Editing a minibinder against a phage major tail protein

The target is the Phi13 family phage major tail protein.

Target sequence: MPNINKANRQVCDVDIRSLDRKPVLFFETANTTTQALTGESVYATAKGVKRIAFANPIEGTITIEAQVYPFELYSLISGGVIETDAAYPERATVKADADGSLKVPDNAMPGSVFVYKAGDFAGAEIEGAFADNKFTAANAEDIKTGLEYEVGYVVTKASGVKRITINNSKLPKAYYITMDTVEKDDNEVLTPYKMIFYKAQPQRNFSLSQSSAGDPASITMTFDLLEDKDGNFAEFVELSDEAE

Starting binder sequence: GKKYSLEFEVSSEEAILRSGIKLFRLLRQVQGKMARRLIRALIRAIASKDPEKSVQRVIRKYKPLEKKYGFKVKQIGDNEFALAILDRPSDNN

Structure prediction before any mutation:
């Protein structure tokens, strides 16, 4: 029997479901999972003798580190909803046309167009007007035919993107999480285990790491373990191969 | 019959444990007796002191049974293997 109270790094597959068991997310390639379970006993004195009157509930967390994950994971841990529209800044180097104008994309937000000389990011903004997909300088001398200019603008997308906004108006749901793992004993025998966490509440303090050379990028998430309706935090199952 | 495919590797302790998770999950889904025996043999092989050689021995042992029982296992690289199963309930395997 493995020591289920060990706080260590494990290799697990993770299956996250809603509390009514509908599928939400699965990591077939989850590389690292850490579990920590703690409990406190509360002692009361009766007739001058210390004894255990009751115990505090077990408290625990699970920490999942994943390197291959879908964008939907950000929705799960933040409580945010995935939207398909966005507005975001873009920048382009544009060569001035013969009429001294700069072509700007159709989906640039009006009033968001700013122009600078190419390579002069701290330089003065060139004043002008944006109309009909063109920027025209207020002073014609500011833009010369055939020269390059930096054009910054806000792009609007009605669809075709995924966006999540993280804010305090939405809280993440609790989830039903199961994990498949194996342990190798001192005799080099693999034993499969399933761990079940009935009500896991995402903490809103996830971290992202980006690798330079050598280490893969990853996301680390922590969930608080809560009691289900029957008072259970977790279930640990040693899976056996049916003999035949 | 359901079709299953799986790639696994034994290049490191972490890879062996991950391969074990995959093989045990497959074992829980597959019903054909000979295919289950192959999966159990692979599980024992990846846990051994020389996993690559042990898996190679399993591949050789089960090679004559591949057509009859609808499975295939082969080495696809250094410490890398592929398994395919067309699962057939035990009555006709």
């Amino acid at each position: 029997m493995p020591n289920i109270n060990k706080a260590n790094r494990q290799v697990c597959d993770v299956d996250i479901r809603s509390l009514d068991r509908k599928p939400v997310l699965f990591f077939e390639t989850a590389n690292t999972t850490t579990q920590a379970l703690t409990g406190e006993s509360v002692y009361a004195t009766a007739k001058g003798v210390k004894r255990i009157a009751f115990a505090n509930p077990i408290e625990g967390t699970i920490t999942i580190e994943a390197q291959v994950y879908p964008f939907e994971l950000y929705s799960l841990i933040s409580g945010g909803v995935i939207e398909t529209d966005a507005a975001y800044p873009e920048r382009a180097t544009v060569k001035a046309d013969a009429d001294g104008s700069l072509k700007v994309p159709d989906n640039a937000m009006p009033g968001s167009v700013f122009v600078y000389k190419a390579g002069d990011f701290a330089g003065a903004e060139i004043e002008g007007a944006f109309a009909d997909n063109k920027f025209t300088a207020a002073n014609a001398e500011d833009i010369k035919t055939g020269l390059e200019y930096e054009v910054g603008y806000v792009v609007t997308k009605a669809s075709g993107v995924k966006r999540i906004t993280i804010n305090n108006s939405k809280l993440p749901k609790a989830y039903y999480i199961t994990m498949d793992t194996v342990e190798k004993d001192d005799n080099e025998v693999l034993t499969p285990y399933k761990m079940i966490f009935y009500k896991a509440q995402p903490q809103r303090n996830f971290s992202l790491s980006q690798s330079s050379a050598g280490d893969p990028a990853s996301i680390t998430m922590t969930f608080d373990l809560l009691e289900d309706k029957d008072g259970n935090f977790a279930e640990f199952v040693e899976l056996s191969d049916e003999a035949e | 019959g359901k079709k299953y495919s799986l790639e696994f590797e034994v290049s490191s302790e972490e890879a062996i444990l991950r391969s074990g998770i995959k093989l045990f999950r497959l074992l829980r889904q597959v019903q054909g007796k000979m295919a289950r025996r192959l999966i159990r043999a692979l599980i024992r092989a990846i846990a051994s002191k020389d996993p690559e050689k042990s898996v190679q021995r399993v591949i050789r042992k089960y090679k004559p049974l591949e057509k009859k029982y609808g499975f295939k296992v082969k080495q696809i690289g250094d410490n890398e293997f592929a398994l395919a199963i067309l699962d057939r309930p035990s009555d006709n395997n």

All structures and outcomes here are computed predictions, and none has been measured in an experiment.

What happens when the starting binder takes E14D, R18K and A47P together?

Result: The design scores below the start, so the edits are dropped. In the binder's first helix, Glu14 rests against target Val11, whereas Asp14 forms a salt bridge with target Arg9. Lys18 touches target Val11 and Thr29 but lacks the salt bridge from Arg18 to target Asp13. In the second helix, Pro47 keeps alanine's contact with target Leu190 and adds Lys184 and Glu188. The lost salt bridge or helix strain from proline may outweigh the gains, but the effects cannot be separated.

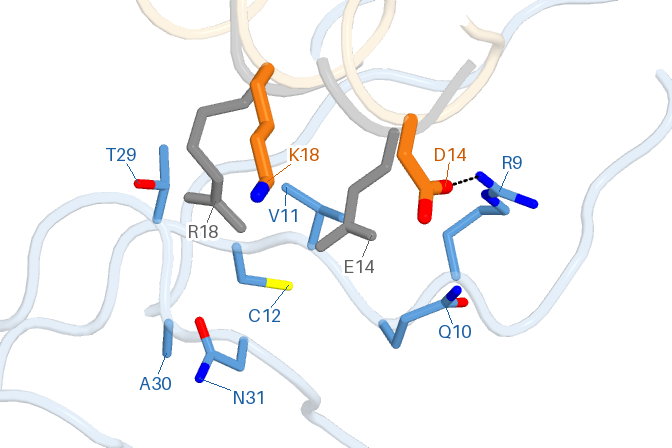
R18K and E14D near target Arg9, Val11 and Thr29, with old side chains gray, new ones orange and target residues blue. Only one of the repeated predictions is pictured each time, with dashes for its possible hydrogen bonds; some don't hold up in repeat predictions, and the text doesn't count them.

How does I21Y fare in the binder's first helix?

Result: The predicted effect is strongly negative. Binder Ile21 nestles among target Val11, Cys12, Asp13, Asp180, Thr181 and Val182. With tyrosine there, the binder cannot be placed reliably on the target. So closely surrounded a site probably lacks room for an aromatic ring.

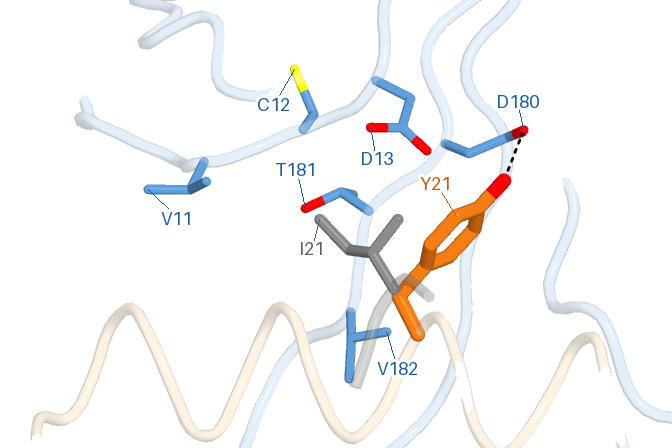
I21Y among target Val11, Asp13, Thr181 and Val182.

What does G20Y do, one position earlier?

Result: This design scores far below the start. Binder Gly20 only grazes target Val182 and Leu190, and the tyrosine version yields no dependable complex. Having no side chain, glycine may let the helix lie close to the target in a way a large ring prevents.

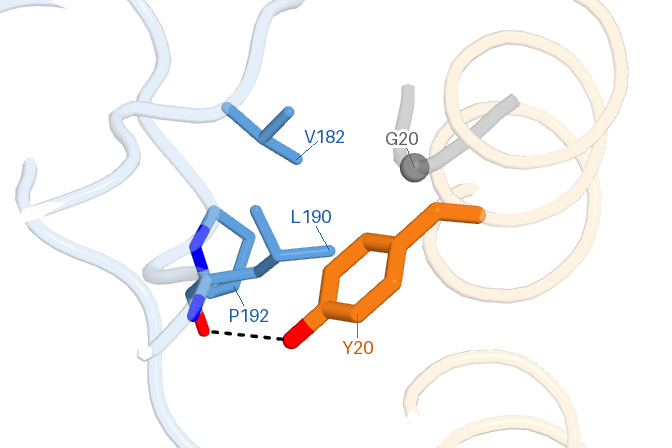
G20Y beside target Val182, Leu190 and Pro192.

What comes of combining F24L, R25I and L27F?

Result: The effect is predicted to be strongly negative, and the start remains the best design so far. Binder Phe24 covers a hydrophobic patch of target Val182, Leu190 and Pro192. Binder Arg25 forms salt bridges with target Asp13 and Asp180, and binder Leu27 touches target Asp241. The edited binder's placement is uncertain. Losing the ring and the positive charge could both matter.

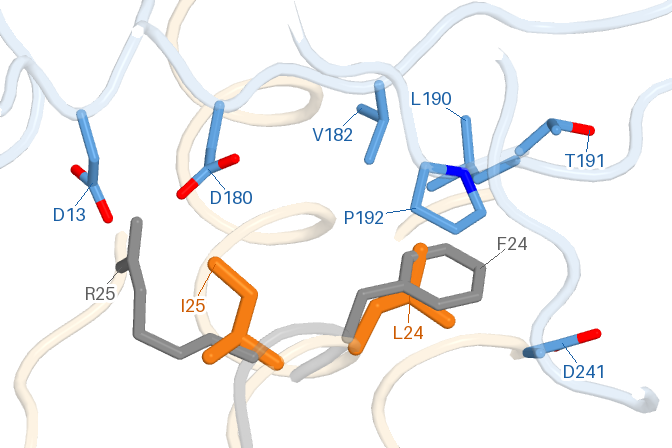
F24L and R25I near target Asp13, Asp180, Val182 and Leu190.

What about F24Y alone?

Result: It scores above the start and becomes the best design so far. Binder Tyr24 keeps phenylalanine's contacts with target Val182, Leu190 and Pro192, reaches target Glu242, and hydrogen bonds to the backbone of Leu190. Binder Arg18 also gains a hydrogen bond to target Asn31. Tyrosine probably suits this patch because its ring covers the hydrophobic surface while its hydroxyl finds a polar partner.

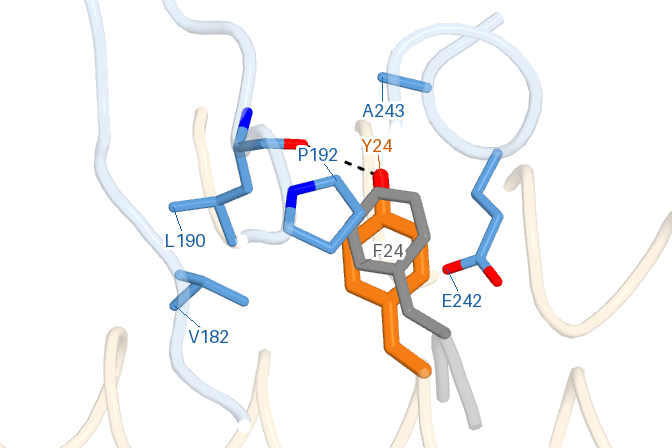
F24Y with target Val182, Leu190, Pro192 and Glu242.

With F24Y carried forward, what does K22Y do?

Result: It has a large negative predicted effect and is not kept. Binder Lys22 hardly reaches target Thr29. Tyr22 lies against it, while binder Arg18 loses its hydrogen bond to the Thr29 backbone. The ring may gain its contact by disturbing a more useful one.

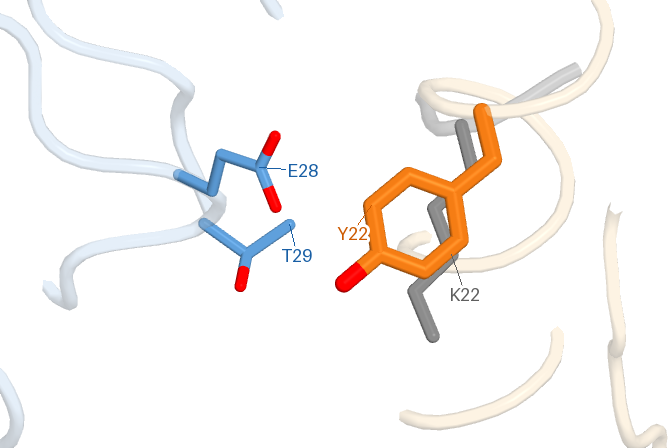
K22Y next to target Glu28 and Thr29.

How does the binder respond to R18N, I21F and K49A?

Result: It scores far below the F24Y design. Before the edits, binder Arg18 hydrogen bonds to target Thr29 and Asn31, binder Ile21 fills the site around target Val11 and Val182, and Lys49, in a binder loop, contacts target Glu188. Afterward, no trustworthy arrangement emerges. The ring at position 21 is a likely cause, given I21Y, though the other edits may contribute.

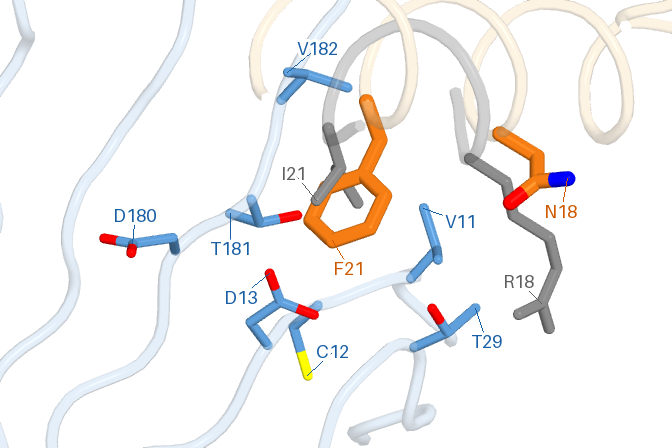
I21F and R18N near target Val11, Asp13, Thr29 and Val182.

Where do E13R, Y24N and L27I leave the design?

Result: It falls far below the best design so far. Binder Glu13 has no consistent target contact and binder Leu27 only brushes target Glu242, so Tyr24 has the most to lose. Small, polar asparagine is unlikely to cover the hydrophobic patch as the ring does. This is an inference, as the edits come together and the new complex is too uncertain to interpret.

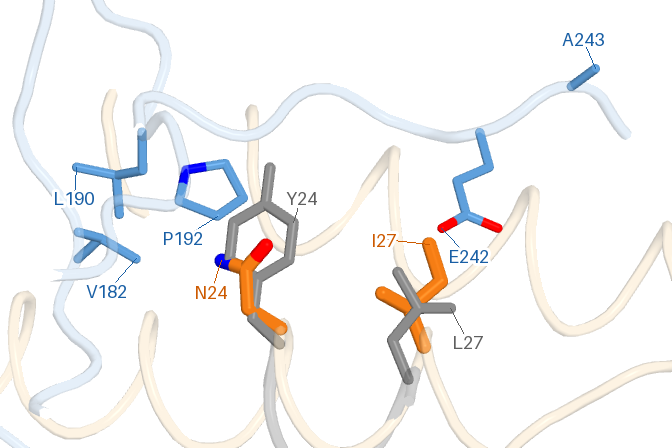
Y24N and L27I beside target Leu190, Pro192 and Glu242.

What follows from R25G, I46T and K49L?

Result: The predicted effect is strongly negative, so F24Y is still the only edit retained. Binder Arg25 pairs with target Asp13 and Glu28, while binder Ile46 and Lys49 touch target Leu190 and Glu188, respectively. The edited binder has no reliable position on the target. Glycine removes a charge and can loosen a helix, and threonine offers less hydrophobic surface than isoleucine, so several causes are plausible.

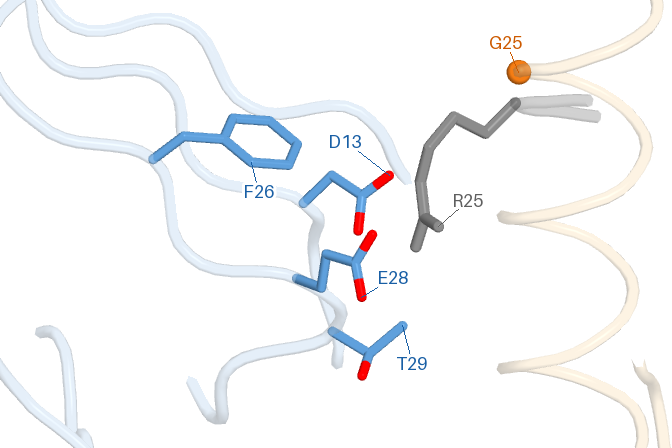
R25G with target Asp13, Phe26, Glu28 and Thr29.

What is the effect of I21V, K22I and L26T?

Result: The predicted effect is positive, and these edits join F24Y in the best design so far. Binder Val21, though smaller than isoleucine, keeps the contacts with target Val11, Asp13, Thr29, Thr181 and Val182. Binder Ile22 settles against Thr29, which lysine only skims, and binder Arg18 adds a hydrogen bond to that same residue. Binder position 26 makes no steady target contact before or after. A closer fit around Thr29 may explain the gain, but no single edit can be credited.

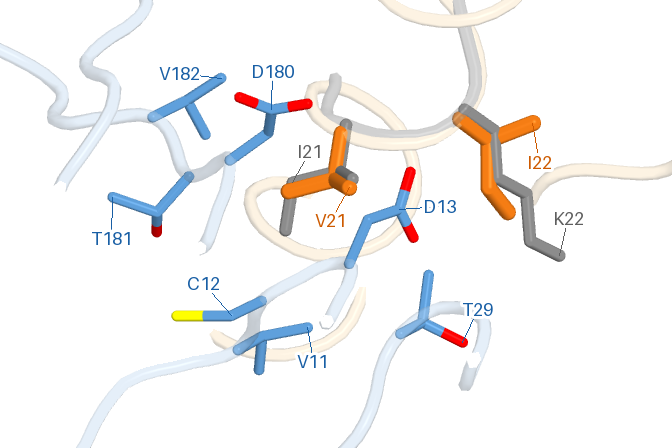
I21V and K22I among target Val11, Asp13, Thr29 and Val182.

On this background, how does Y24M perform?

Result: The design scores far below its parent. Binder Met24 touches only target Pro192, giving up tyrosine's contacts with Val182, Leu190 and Glu242 and its hydrogen bond to the target backbone. Binder Arg28 and Arg40 also lose their salt bridges to target Glu242 and Glu244. A flexible hydrophobic chain seems a poor substitute for the rigid ring and its hydroxyl.

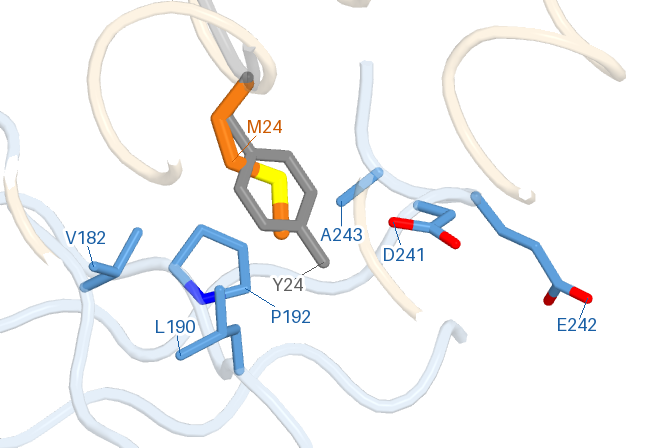
Y24M near target Val182, Leu190, Pro192 and Glu242.

What do L17A, R18Y and K49R do together?

Result: Their predicted effect is large and negative. Binder Leu17 presses on target Val182, which Ala17 scarcely reaches. Binder Tyr18 still hydrogen bonds to target Asn31 but lacks arginine's hydrogen bonds to Thr29. Binder Arg49 adds a salt bridge to lysine's contact with target Glu188, while binder Tyr24 and Arg28 lose hold of target Glu242. The new charge pair apparently cannot offset the losses along the first helix.

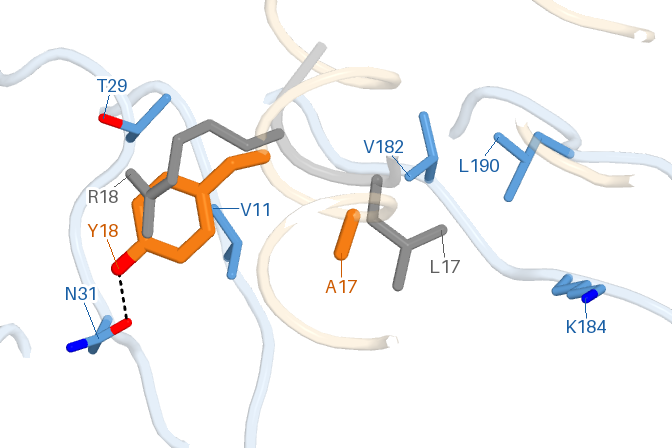
R18Y and L17A with target Val11, Thr29, Asn31 and Val182.

What happens with R25Q by itself?

Result: It scores far below the best design so far. Binder Arg25 forms salt bridges with target Asp13 and Glu28, whereas neutral Gln25 only grazes target Asp13 and Phe26. Binder Arg18 also loses hydrogen bonds to target Thr29 and Asn31, and binder Val21 loses contact with target Val11. This acidic spot appears to call for arginine's charge and reach, beyond polarity alone.

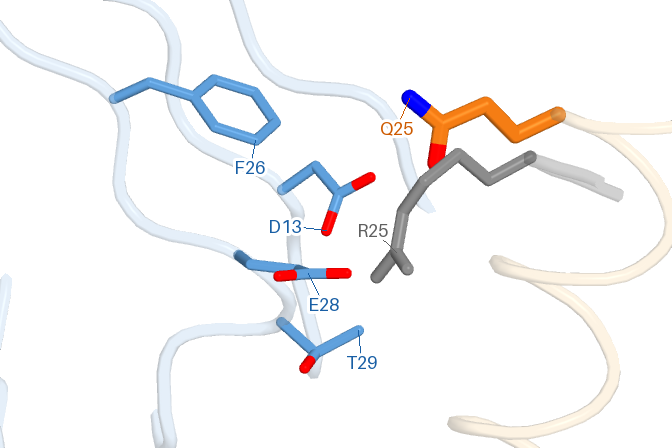
R25Q beside target Asp13, Phe26 and Glu28.

How does a design with L17I, R25Y and R28F compare?

Result: The predicted effect is strongly negative. Binder Ile17 touches target Val182 as leucine does, but Tyr25 finds no steady partner in place of arginine's salt bridges. Binder Phe28 trades the salt bridge to target Glu242 for contact with target Pro192, Leu239, Ser240 and Asp241. The added packing probably fails to repay the lost charge pairs, in line with R25Q.

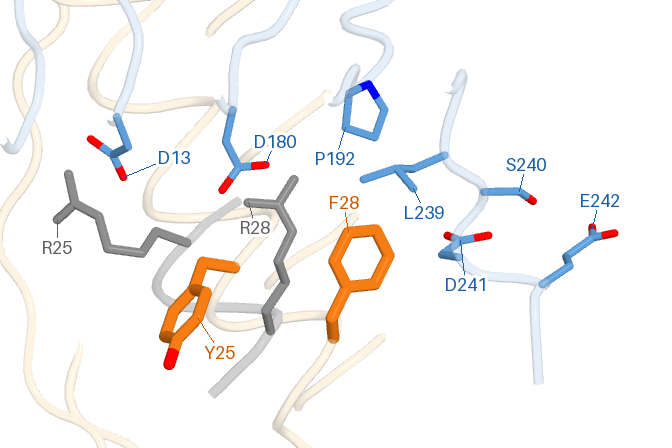
R28F and R25Y near target Asp13, Pro192, Leu239 and Glu242.

And what does V21F do?

Result: It scores far below the best design so far, so valine stays. Binder Val21 fits among target Val11, Asp13, Thr29, Thr181 and Val182, and with phenylalanine no convincing complex is predicted. Since both aromatic residues tried here fare badly on their own, bulk is a likelier problem than tyrosine's hydroxyl.

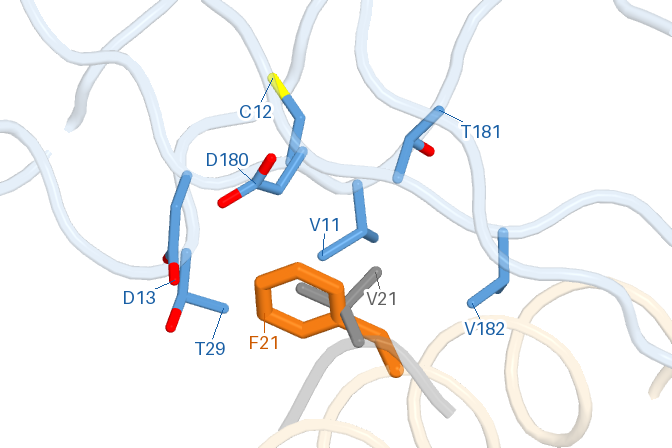
V21F among target Val11, Asp13, Thr29 and Val182.

The best design overall carries I21V, K22I, F24Y and L26T. It scores far above the start, and its interface is predicted with confidence.

Final binder sequence: GKKYSLEFEVSSEEAILRSGVILYRTLRQVQGKMARRLIRALIRAIASKDPEKSVQRVIRKYKPLEKKYGFKVKQIGDNEFALAILDRPSDNN

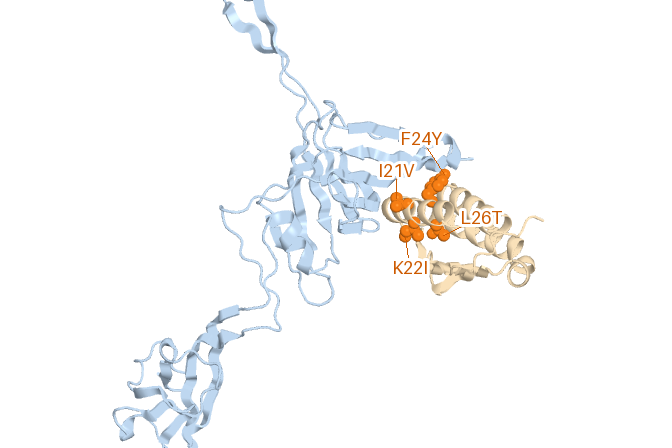
The whole final complex, with the target pale blue, the binder pale orange and side chains that differ from the start as orange spheres.

What does this target want from a binder?

The predictions favor a first helix with a compact, branched hydrophobic residue, valine or isoleucine, at position 21. They favor tyrosine at 24, covering target Val182, Leu190 and Pro192 while bonding to the backbone, and arginine at 25, facing target Asp13 and Glu28. Single edits support each of these choices.

Less direct evidence favors binder Leu17 against target Val182, Arg18 bonding to target Thr29 and Asn31, and Ile22 against Thr29. In the final model, binder Ile43, Ile46 and Ala47 gather around target Leu190, and binder Arg28, Arg40 and Arg44 meet the target's acidic Glu242 and Glu244, though none of these is tested alone.

The predictions argue against aromatic rings at binder positions 20, 21 and 22, against giving up the ring at 24, and against removing the charge at 25. They also warn against gaining a new contact at the expense of existing hydrogen bonds and salt bridges.